The surface this binder covered consists of a helix near the end of the target chain, the tail that follows it, and neighbouring strands and loops. The target was a long-chain-fatty-acid--CoA ligase from Streptomyces ipomoeae, or possibly one domain of it, and the binder was an antibody Fv. All structures and binding effects described here were computed, and would need experiments to confirm them.

Target sequence: MVEGYPMAPLEIEQAIAAHPDVAAALVFGVPDADTGERAIALVEPEPGRRIDPAALLDHLSGRLGAYKHPSEIAVVEKLPVLSSGKLGRQRLAAEYTSSHTG

Starting binder: VH: EVKLVESGGDLVKPGGSLKLSCAASGFDFEPGVMSWVRQTPDKRLEWVATILTLVGLKYYPDSVKGRFTISRDNAKNTLYLQMSSLKSEDTAMYYCARNKMGQSPAMAYWGQGTTVTVSS VL: DIELTQSPSSLTVTAGEKVTMSCKSSQSLFDSRKNRNFLTWYQQKPGQPPKLLIYWASNRASGVPDRFTGSGSGRDFTLTISSVQAEDLAVYYCQNPSVSSITFGAGTKLELK

Structure prediction before any mutation:
Amino acid sequence: MVEGYPMAPLEIEQAIAAHPDVAAALVFGVPDADTGERAIALVEPEPGRRIDPAALLDHLSGRLGAYKHPSEIAVVEKLPVLSSGKLGRQRLAAEYTSSHTG
Amino acid sequence: EVKLVESGGDLVKPGGSLKLSCAASGFDFEPGVMSWVRQTPDKRLEWVATILTLVGLKYYPDSVKGRFTISRDNAKNTLYLQMSSLKSEDTAMYYCARNKMGQSPAMAYWGQGTTVTVSS
Amino acid sequence: DIELTQSPSSLTVTAGEKVTMSCKSSQSLFDSRKNRNFLTWYQQKPGQPPKLLIYWASNRASGVPDRFTGSGSGRDFTLTISSVQAEDLAVYYCQNPSVSSITFGAGTKLELK
């Protein structure tokens, strides 16, 4: 159970993937002192395209509820290949929290 | 037992290129947070690059951005640093480091280093 | 662009003495979302790589003796060795571990008489 409001990674992923410059998206939750959990989105661009994380976040603000949009968007060359479901996202969360201060 | 072994350090002329390797063992390489940190002759420590081995995100300070590329081969449990346009100020001992997963962004494990000398 | 200033640059002490060294940051290292001070300390003995000593300003890494204490918050941090041992001869570095801007202090060299 997510403290504050539900974390819906697949819903957020689909909203991001609807953007024409996005080939794929992968969303996972990390611990957050204020809300219990916050969403991090990894985004793979379409070939030859560039993505500005701030502009993409602005694009999403009209398509998702205020508390459903990701707190951070990070652009990657290629999304990791993970087993589906919560266990795969837990590995992403562990890596992210072991590298980031805030 | 976590073990990191760097190799590939050499004497190189300014403008040259070099590829460093860090062989990792004793842990699940992926996911992981791995970095290159160098120690210059005056004993200062300088961060050079970080990669998240599962996600593939890469980070560099401005001093090496565009000249250095961090990468990994997850199947070989190996981290790389491709260096190009080398300058005399790149002369240093280069360490491979890894964060302890699930703890903090601190570099918990370090290799013994490999020496790069950039000199005419 | 966070700068870390360590002082003093070197110390010479007698075994058994208490040692205190300082790391000051140009910006606060307190992260309110994580409720943590992101300041790390490393020990580097002659001829060896750095070794993690303290993370989150005050947490001892595994295997670090109780005589090592990290303290402070915000911009001002201290490493204290309550009773210096011969094996503590090293350079001590503080670090901002933020992945986008990892920086190290210049170090404090501890020598024993």

Residues are numbered sequentially along each chain, not by an antibody scheme. Those marked heavy-chain or light-chain belong to the binder, and all others to the target. Each round edited the incumbent, the best design up to that point.

Round 1 combined light-chain Ser32→Phe and Arg33→Asp in CDR-L1, which left the binder on par with the incumbent in predicted binding. The arginine had formed a salt bridge with target Asp32 and a backbone hydrogen bond with Ala33, but had also sat near the like charge of Arg38. The aspartate only grazed Asp32, and the phenylalanine found no lasting partner. Losing an attraction and a repulsion together may have evened out. Neither edit was kept.

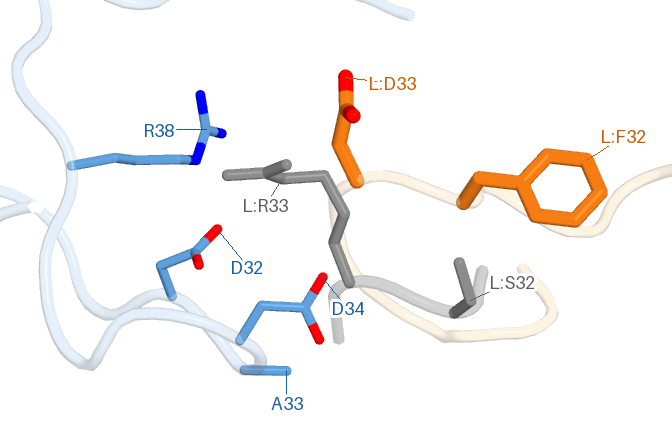
Light-chain Ser32→Phe and Arg33→Asp, with old side chains in gray, new ones in orange, and target Asp32, Ala33, Asp34 and Arg38 in blue. Only one of the repeated predictions is pictured each time, with dashes for its possible hydrogen bonds; only those that persist from model to model count as bonds in the text.

Round 2 set heavy-chain Glu30→Arg, in CDR-H1, against the incumbent, and the binding prediction was a tie. The glutamate had hydrogen-bonded to target Arg91 through its backbone, whereas the arginine merely brushed Val81. That a full charge reversal mattered so little suggested that this side chain contributed little. The glutamate stayed.

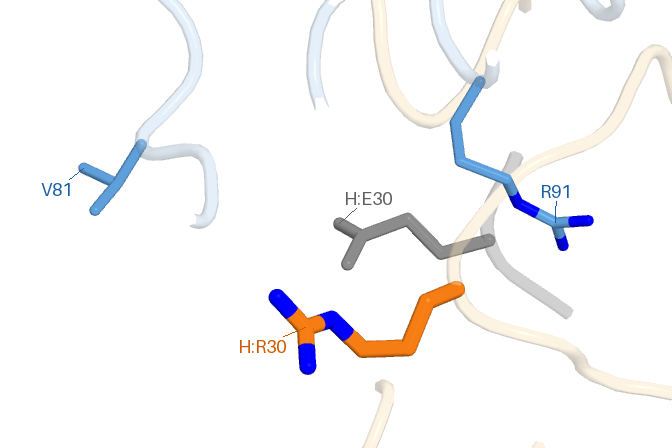
Heavy-chain Glu30→Arg, with target Val81 and Arg91.

In round 3, heavy-chain Leu52→Tyr and Leu54→Gln, both in CDR-H2, were together computed to be binding-neutral. The tyrosine kept the leucine's contacts with target Glu95 and Ser99, reached Tyr96 and added a hydrogen bond to Ser99. The glutamine retained Leu92 and the backbone bond to Glu95, but gave up packing against Leu82 and Arg91. A gain at one position might have offset a loss at the other, though neither edit was tested alone. Both leucines remained.

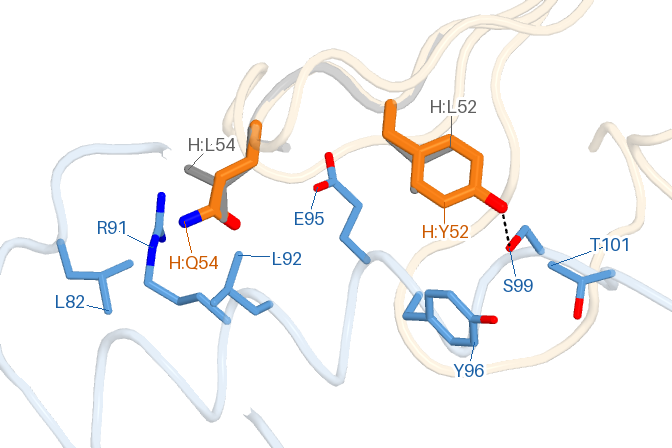
Heavy-chain Leu52→Tyr and Leu54→Gln, with target Leu82, Arg91, Leu92, Glu95, Tyr96 and Ser99.

Round 4 introduced heavy-chain Val55→Ser in CDR-H2, and in modelled binding the variant was far superior to the incumbent. Valine had rested against target Leu42 and Leu92 while its backbone hydrogen-bonded to Glu95. Serine let go of Leu92, kept the rest, and added a side-chain hydrogen bond to Glu95.

That glutamate was already held by the backbones of heavy-chain Gly32, Thr53 and Leu54. A carboxylate enclosed in an interface loses water and needs hydrogen-bond donors in its place, so a small hydroxyl side chain probably supplied what valine could not. The serine variant became the incumbent.

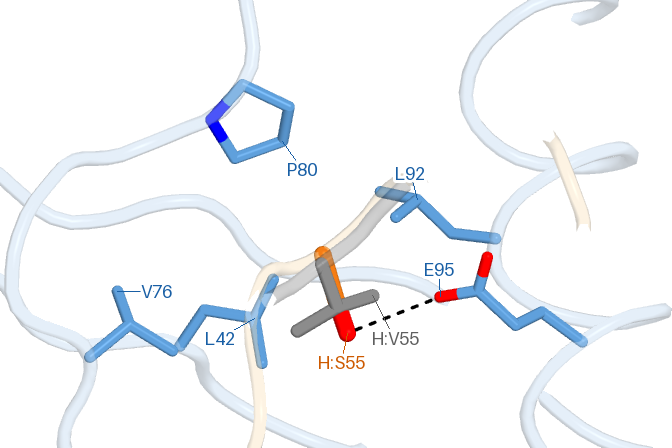
Heavy-chain Val55→Ser, with target Leu42, Val76, Pro80, Leu92 and Glu95.

Round 5 compared heavy-chain Thr53→Arg plus Tyr59→Thr with the incumbent, and the predicted advantage went to the incumbent by a wide margin. Within CDR-H2, position 53 lost its backbone hydrogen bond to target Glu95 and bonded to Glu37 instead. The threonine at position 59 had no stable contact to replace the tyrosine's bond to His100. The whole binder had adopted a different pose, so the pair probably disturbed the fit around Glu95, but their separate effects could not be told apart. Both were discarded.

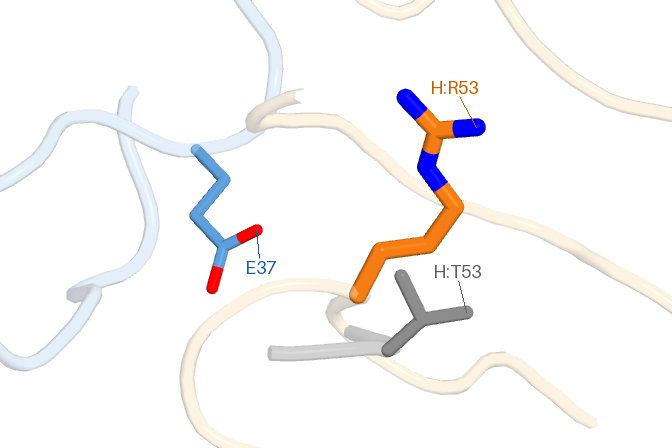
Heavy-chain Thr53→Arg with target Glu37, the old binder laid onto the new pose.

In round 6, heavy-chain Leu57→Ile in CDR-H2 and light-chain Ser100→Lys in CDR-L3 were together a predicted gain for binding. The isoleucine stayed on target Leu42 and Ala74, a hydrophobic patch on the strands, but no longer touched Val76. The lysine just skimmed Thr101, where the serine had made no steady contact. Elsewhere, target His100 lost its hydrogen bond with heavy-chain Tyr59, formed one with light-chain Lys34, and settled against heavy-chain Pro105 and light-chain Asp31. The edited residues' own contacts did not explain the gain, although the rearrangement around the tail may have helped. Both edits were carried forward, with neither earning the credit alone.

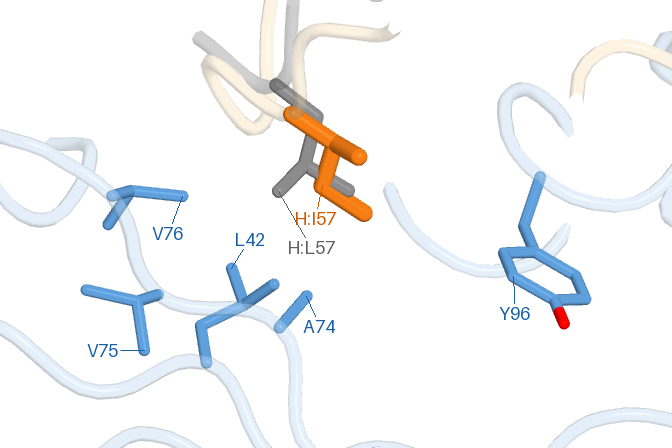
Heavy-chain Leu57→Ile, with target Leu42, Ala74, Val75, Val76 and Tyr96.

Round 7 paired heavy-chain Pro105→Arg in CDR-H3 with light-chain Ser98→Asn in CDR-L3, making the binder inferior to the incumbent in computed binding. Proline had lain against target Ser99 and His100. Arginine did too, and also reached Thr101 and hydrogen-bonded to the tail's backbone. The asparagine, like the serine before it, hardly met the tail. Meanwhile light-chain Asp31 and Lys34 lost their hold on target His100, so the new bonds may have come at the expense of a better arrangement. The pair was dropped.

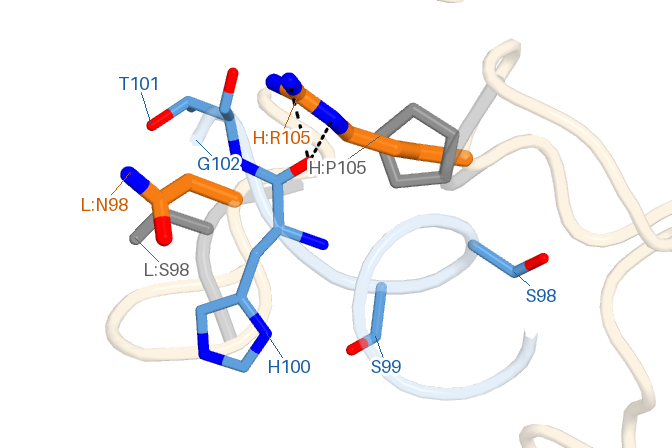
Heavy-chain Pro105→Arg and light-chain Ser98→Asn, with target residues Ser98 through Gly102.

Round 8 weighed heavy-chain Asn99→Gln and Pro105→Arg against the incumbent, which held the advantage in predicted binding. The glutamine preserved the asparagine's hydrogen bond to the backbone of target Ser98. The arginine touched Ser99 and bonded to Thr101, but lacked the proline's contact with His100. Nearby, heavy-chain Met101 came away from target Glu95 and Ser98, hinting that the longer side chains had unsettled CDR-H3 on the helix. Neither edit was retained.

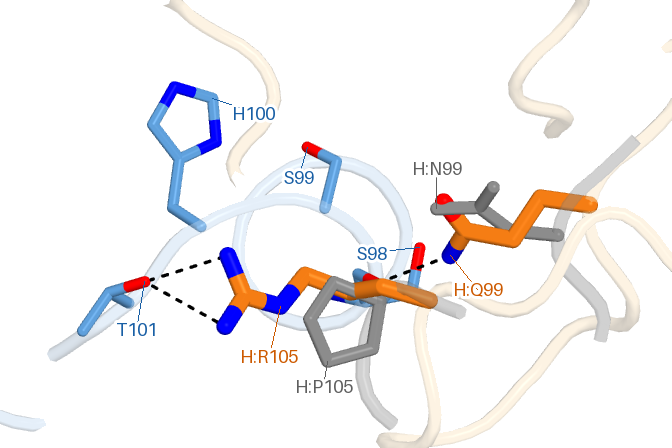
Heavy-chain Asn99→Gln and Pro105→Arg, with target Ser98, Ser99, His100 and Thr101.

In round 9, light-chain Phe38→Tyr in CDR-L1 was modelled as binding-neutral. Either ring leaned on target His100, and the added hydroxyl found no hydrogen-bond partner on the target. Light-chain Lys34 lost its bond to that histidine at no evident cost, suggesting that this bond alone was not decisive. The phenylalanine stayed.

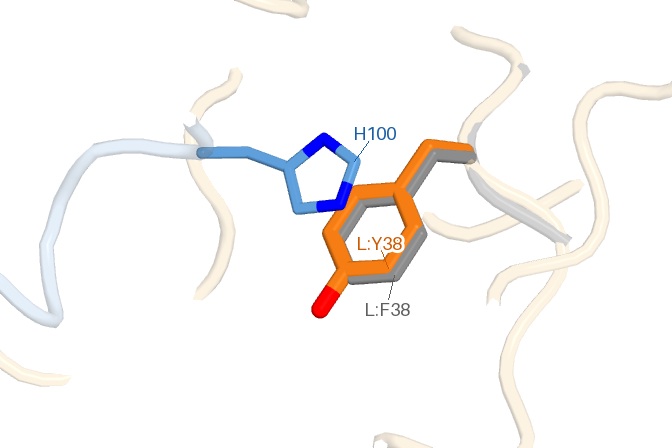
Light-chain Phe38→Tyr, with target His100.

Round 10 made heavy-chain Pro105→Arg on its own, and the variant was expected to be an inferior binder to the incumbent. Arginine covered target Ser99 and His100 just as proline had. As in round 7, however, His100 shifted from light-chain Asp31 and Lys34 to heavy-chain Tyr59, and heavy-chain Met101 lost target Glu95. This isolated the arginine as sufficient for a loss, making it the likely cause in rounds 7 and 8 too. Proline restricts the backbone and may have held CDR-H3 in a shape that a long, flexible, charged residue did not support. It was left in place.

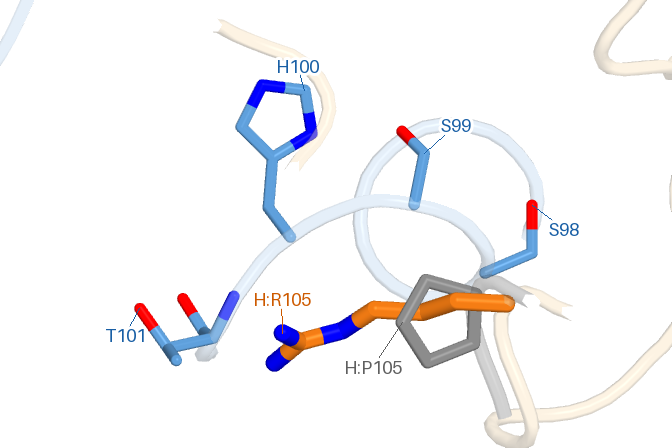
Heavy-chain Pro105→Arg, with target Ser98, Ser99, His100 and Thr101.

Round 11 matched heavy-chain Met101→Ile plus light-chain Phe38→Val against the incumbent, and computed binding came out level. In CDR-H3, the methionine had lain across target Glu95 and Ser98, while the shorter, branched isoleucine met Ala94. In CDR-L1, valine touched Thr101 in place of the ring's His100. Both positions seemed able to trade one modest packing contact for another. The incumbent was unchanged.

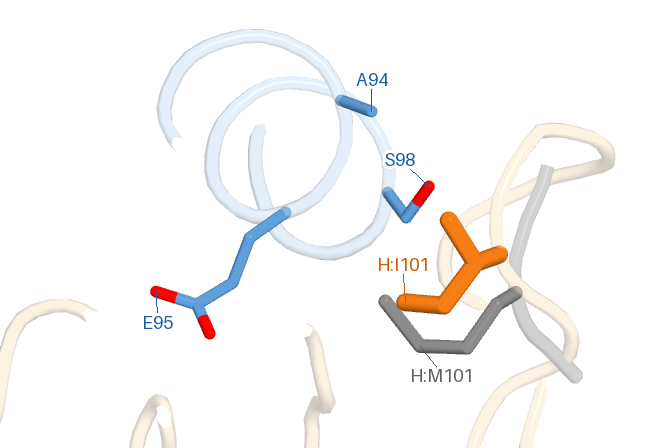
Heavy-chain Met101→Ile, with target Ala94, Glu95 and Ser98.

In round 12, heavy-chain Leu52→Arg with light-chain Asp31→Gln was a large predicted loss for binding. The leucine in CDR-H2 had simply rested on target Glu95, whereas the arginine pressed against Glu95 and Tyr96 and hydrogen-bonded to their backbones. The glutamine in CDR-L1 touched Thr101 instead of His100, which also lost its bond with light-chain Lys34. Arginine beside a glutamate looks attractive, yet no salt bridge appeared, and burying its charge may have cost more than the new bonds repaid. The glutamine could also have contributed, and both edits were rejected.

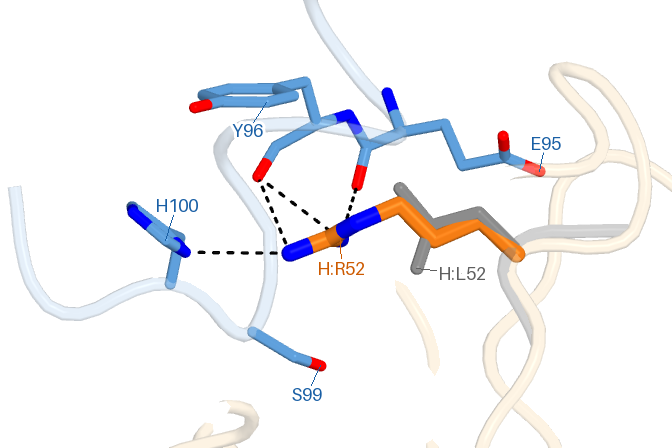
Heavy-chain Leu52→Arg, with target Glu95, Tyr96, Ser99 and His100.

Round 13 brought heavy-chain Met101→Leu and light-chain Phe38→Thr, leaving predicted binding on par with the incumbent's. Leucine kept the methionine's contact with target Glu95 but not with Ser98, and threonine sat against Thr101 rather than His100. Together with rounds 9 and 11, this suggested that neither the methionine nor the aromatic ring was essential. Neither edit was adopted.

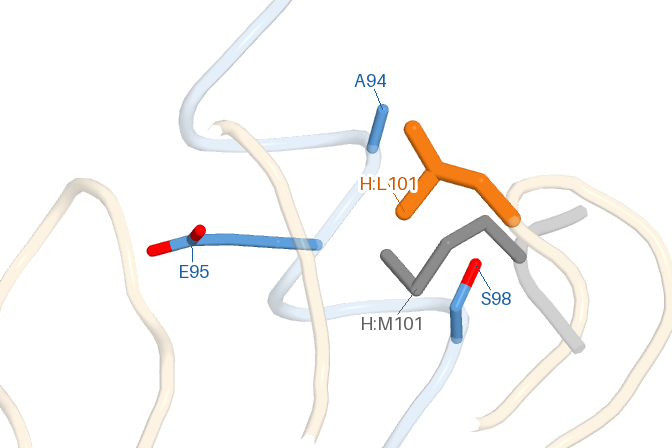
Heavy-chain Met101→Leu, with target Ala94, Glu95 and Ser98.

Round 14 put heavy-chain Ser55→Tyr against the incumbent, and the binding prediction strongly favored the incumbent. Beyond the serine's contact with target Leu42, the ring reached Phe28, Leu92, Glu95 and Tyr96, and its hydroxyl bonded to the backbones of Leu92 and Tyr96. The residue's backbone bond to Glu95 survived, but its side-chain bond to that glutamate was gone, and CDR-H1 lost contacts along the helix. The ring probably carried the hydroxyl too far to serve Glu95 and crowded the site, despite touching more of the target. Serine was retained.

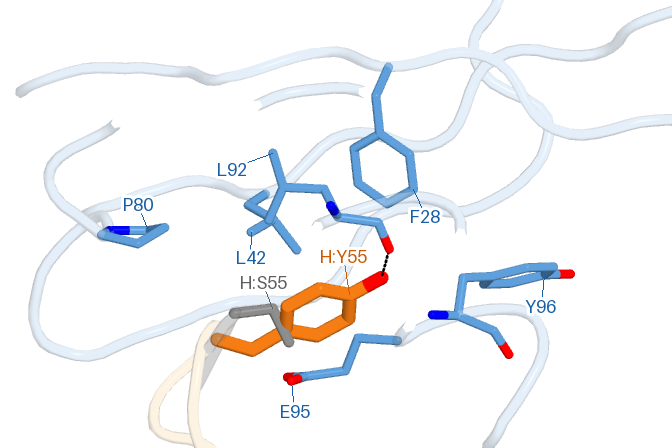
Heavy-chain Ser55→Tyr, with target Phe28, Leu42, Pro80, Leu92, Glu95 and Tyr96.

In round 15, heavy-chain Gly102→Ser in CDR-H3 was neutral for computed binding. This position hydrogen-bonded to target Ser98 through its backbone, which either residue could do, and no other contact changed. There appeared to be room for a small side chain but nothing for it to gain. The glycine stayed.

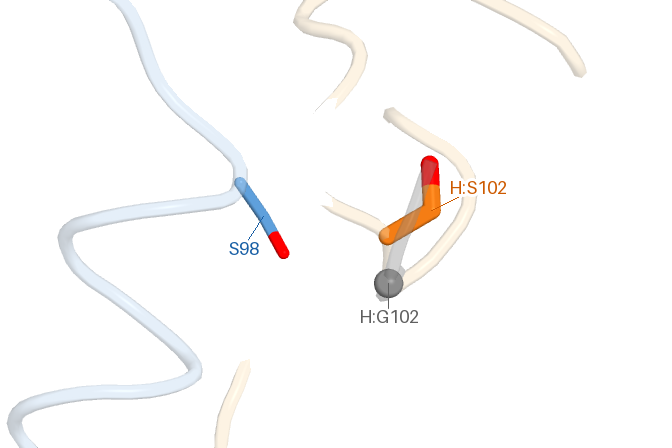
Heavy-chain Gly102→Ser, with target Ser98.

Round 16 tried heavy-chain Ser55→Leu, which made the binder far inferior to the incumbent in modelled binding. Like the original valine, leucine nestled against target Leu42 and Leu92 and bonded to Glu95 only through its backbone. New salt bridges from heavy-chain Asp28 and Glu30 to target Arg91 did not make up the difference. Valine, tyrosine and leucine were all larger than serine and all lacked its side-chain bond to Glu95, so size, that bond or both probably accounted for the preference. The edit was discarded.

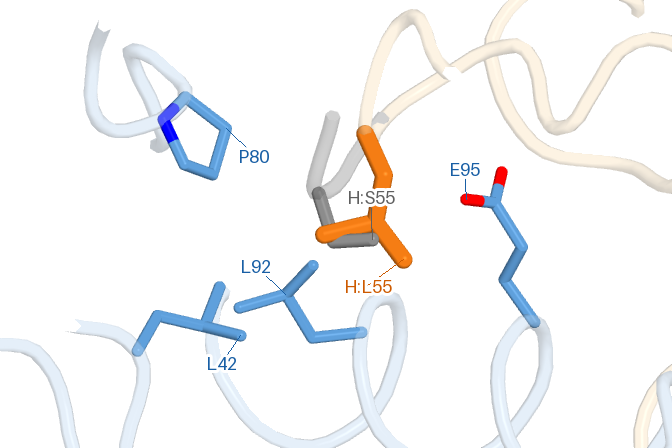
Heavy-chain Ser55→Leu, with target Leu42, Pro80, Leu92 and Glu95.

The best design overall was the incumbent from round 6, carrying heavy-chain Val55→Ser, heavy-chain Leu57→Ile and light-chain Ser100→Lys. It was predicted to bind far better than the starting design, and its interface was modelled with confidence.

Final binder: VH: EVKLVESGGDLVKPGGSLKLSCAASGFDFEPGVMSWVRQTPDKRLEWVATILTLSGIKYYPDSVKGRFTISRDNAKNTLYLQMSSLKSEDTAMYYCARNKMGQSPAMAYWGQGTTVTVSS VL: DIELTQSPSSLTVTAGEKVTMSCKSSQSLFDSRKNRNFLTWYQQKPGQPPKLLIYWASNRASGVPDRFTGSGSGRDFTLTISSVQAEDLAVYYCQNPSVKSITFGAGTKLELK

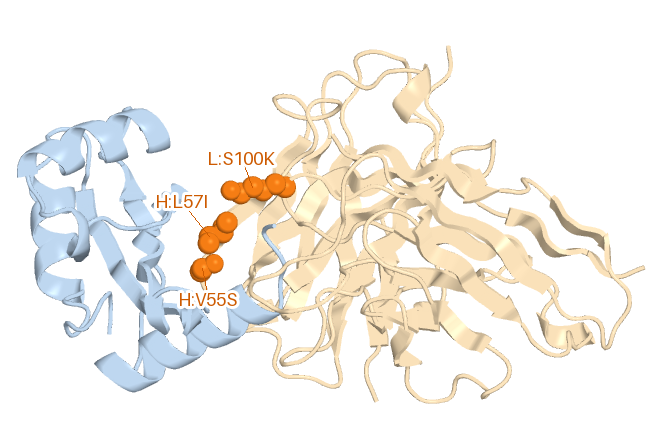
The whole final complex, with the target in pale blue, the binder in pale orange and the side chains that differ from the start as orange spheres.

Above all, the predictions favored a binder that surrounded target Glu95 with hydrogen bonds, from the backbones of heavy-chain Gly32, Thr53, Leu54 and Ser55 and from that serine's small hydroxyl side chain. Beside this polar centre, hydrophobic heavy-chain Leu54 covered target Pro80, Arg91 and Leu92, and heavy-chain Ile57 covered Leu42 and Ala74, though the isoleucine's benefit was seen only together with light-chain Lys100. Heavy-chain Lys58 formed a salt bridge with target Glu77, and heavy-chain Asn99 and Gly102 held target Ser98. At the tail, compact proline was preferred to arginine at heavy-chain position 105, with the light chain gathered around target His100.

Heavy-chain positions 30, 101 and 102 and light-chain positions 32, 33 and 38 tolerated the replacements tried, without improvement. The predictions argued against larger or hydrophobic side chains at heavy-chain position 55 and against arginine at heavy-chain position 105. With less certainty, since those edits came in pairs, they also disfavored arginine at heavy-chain positions 52 and 53, in the loop that cradled target Glu95.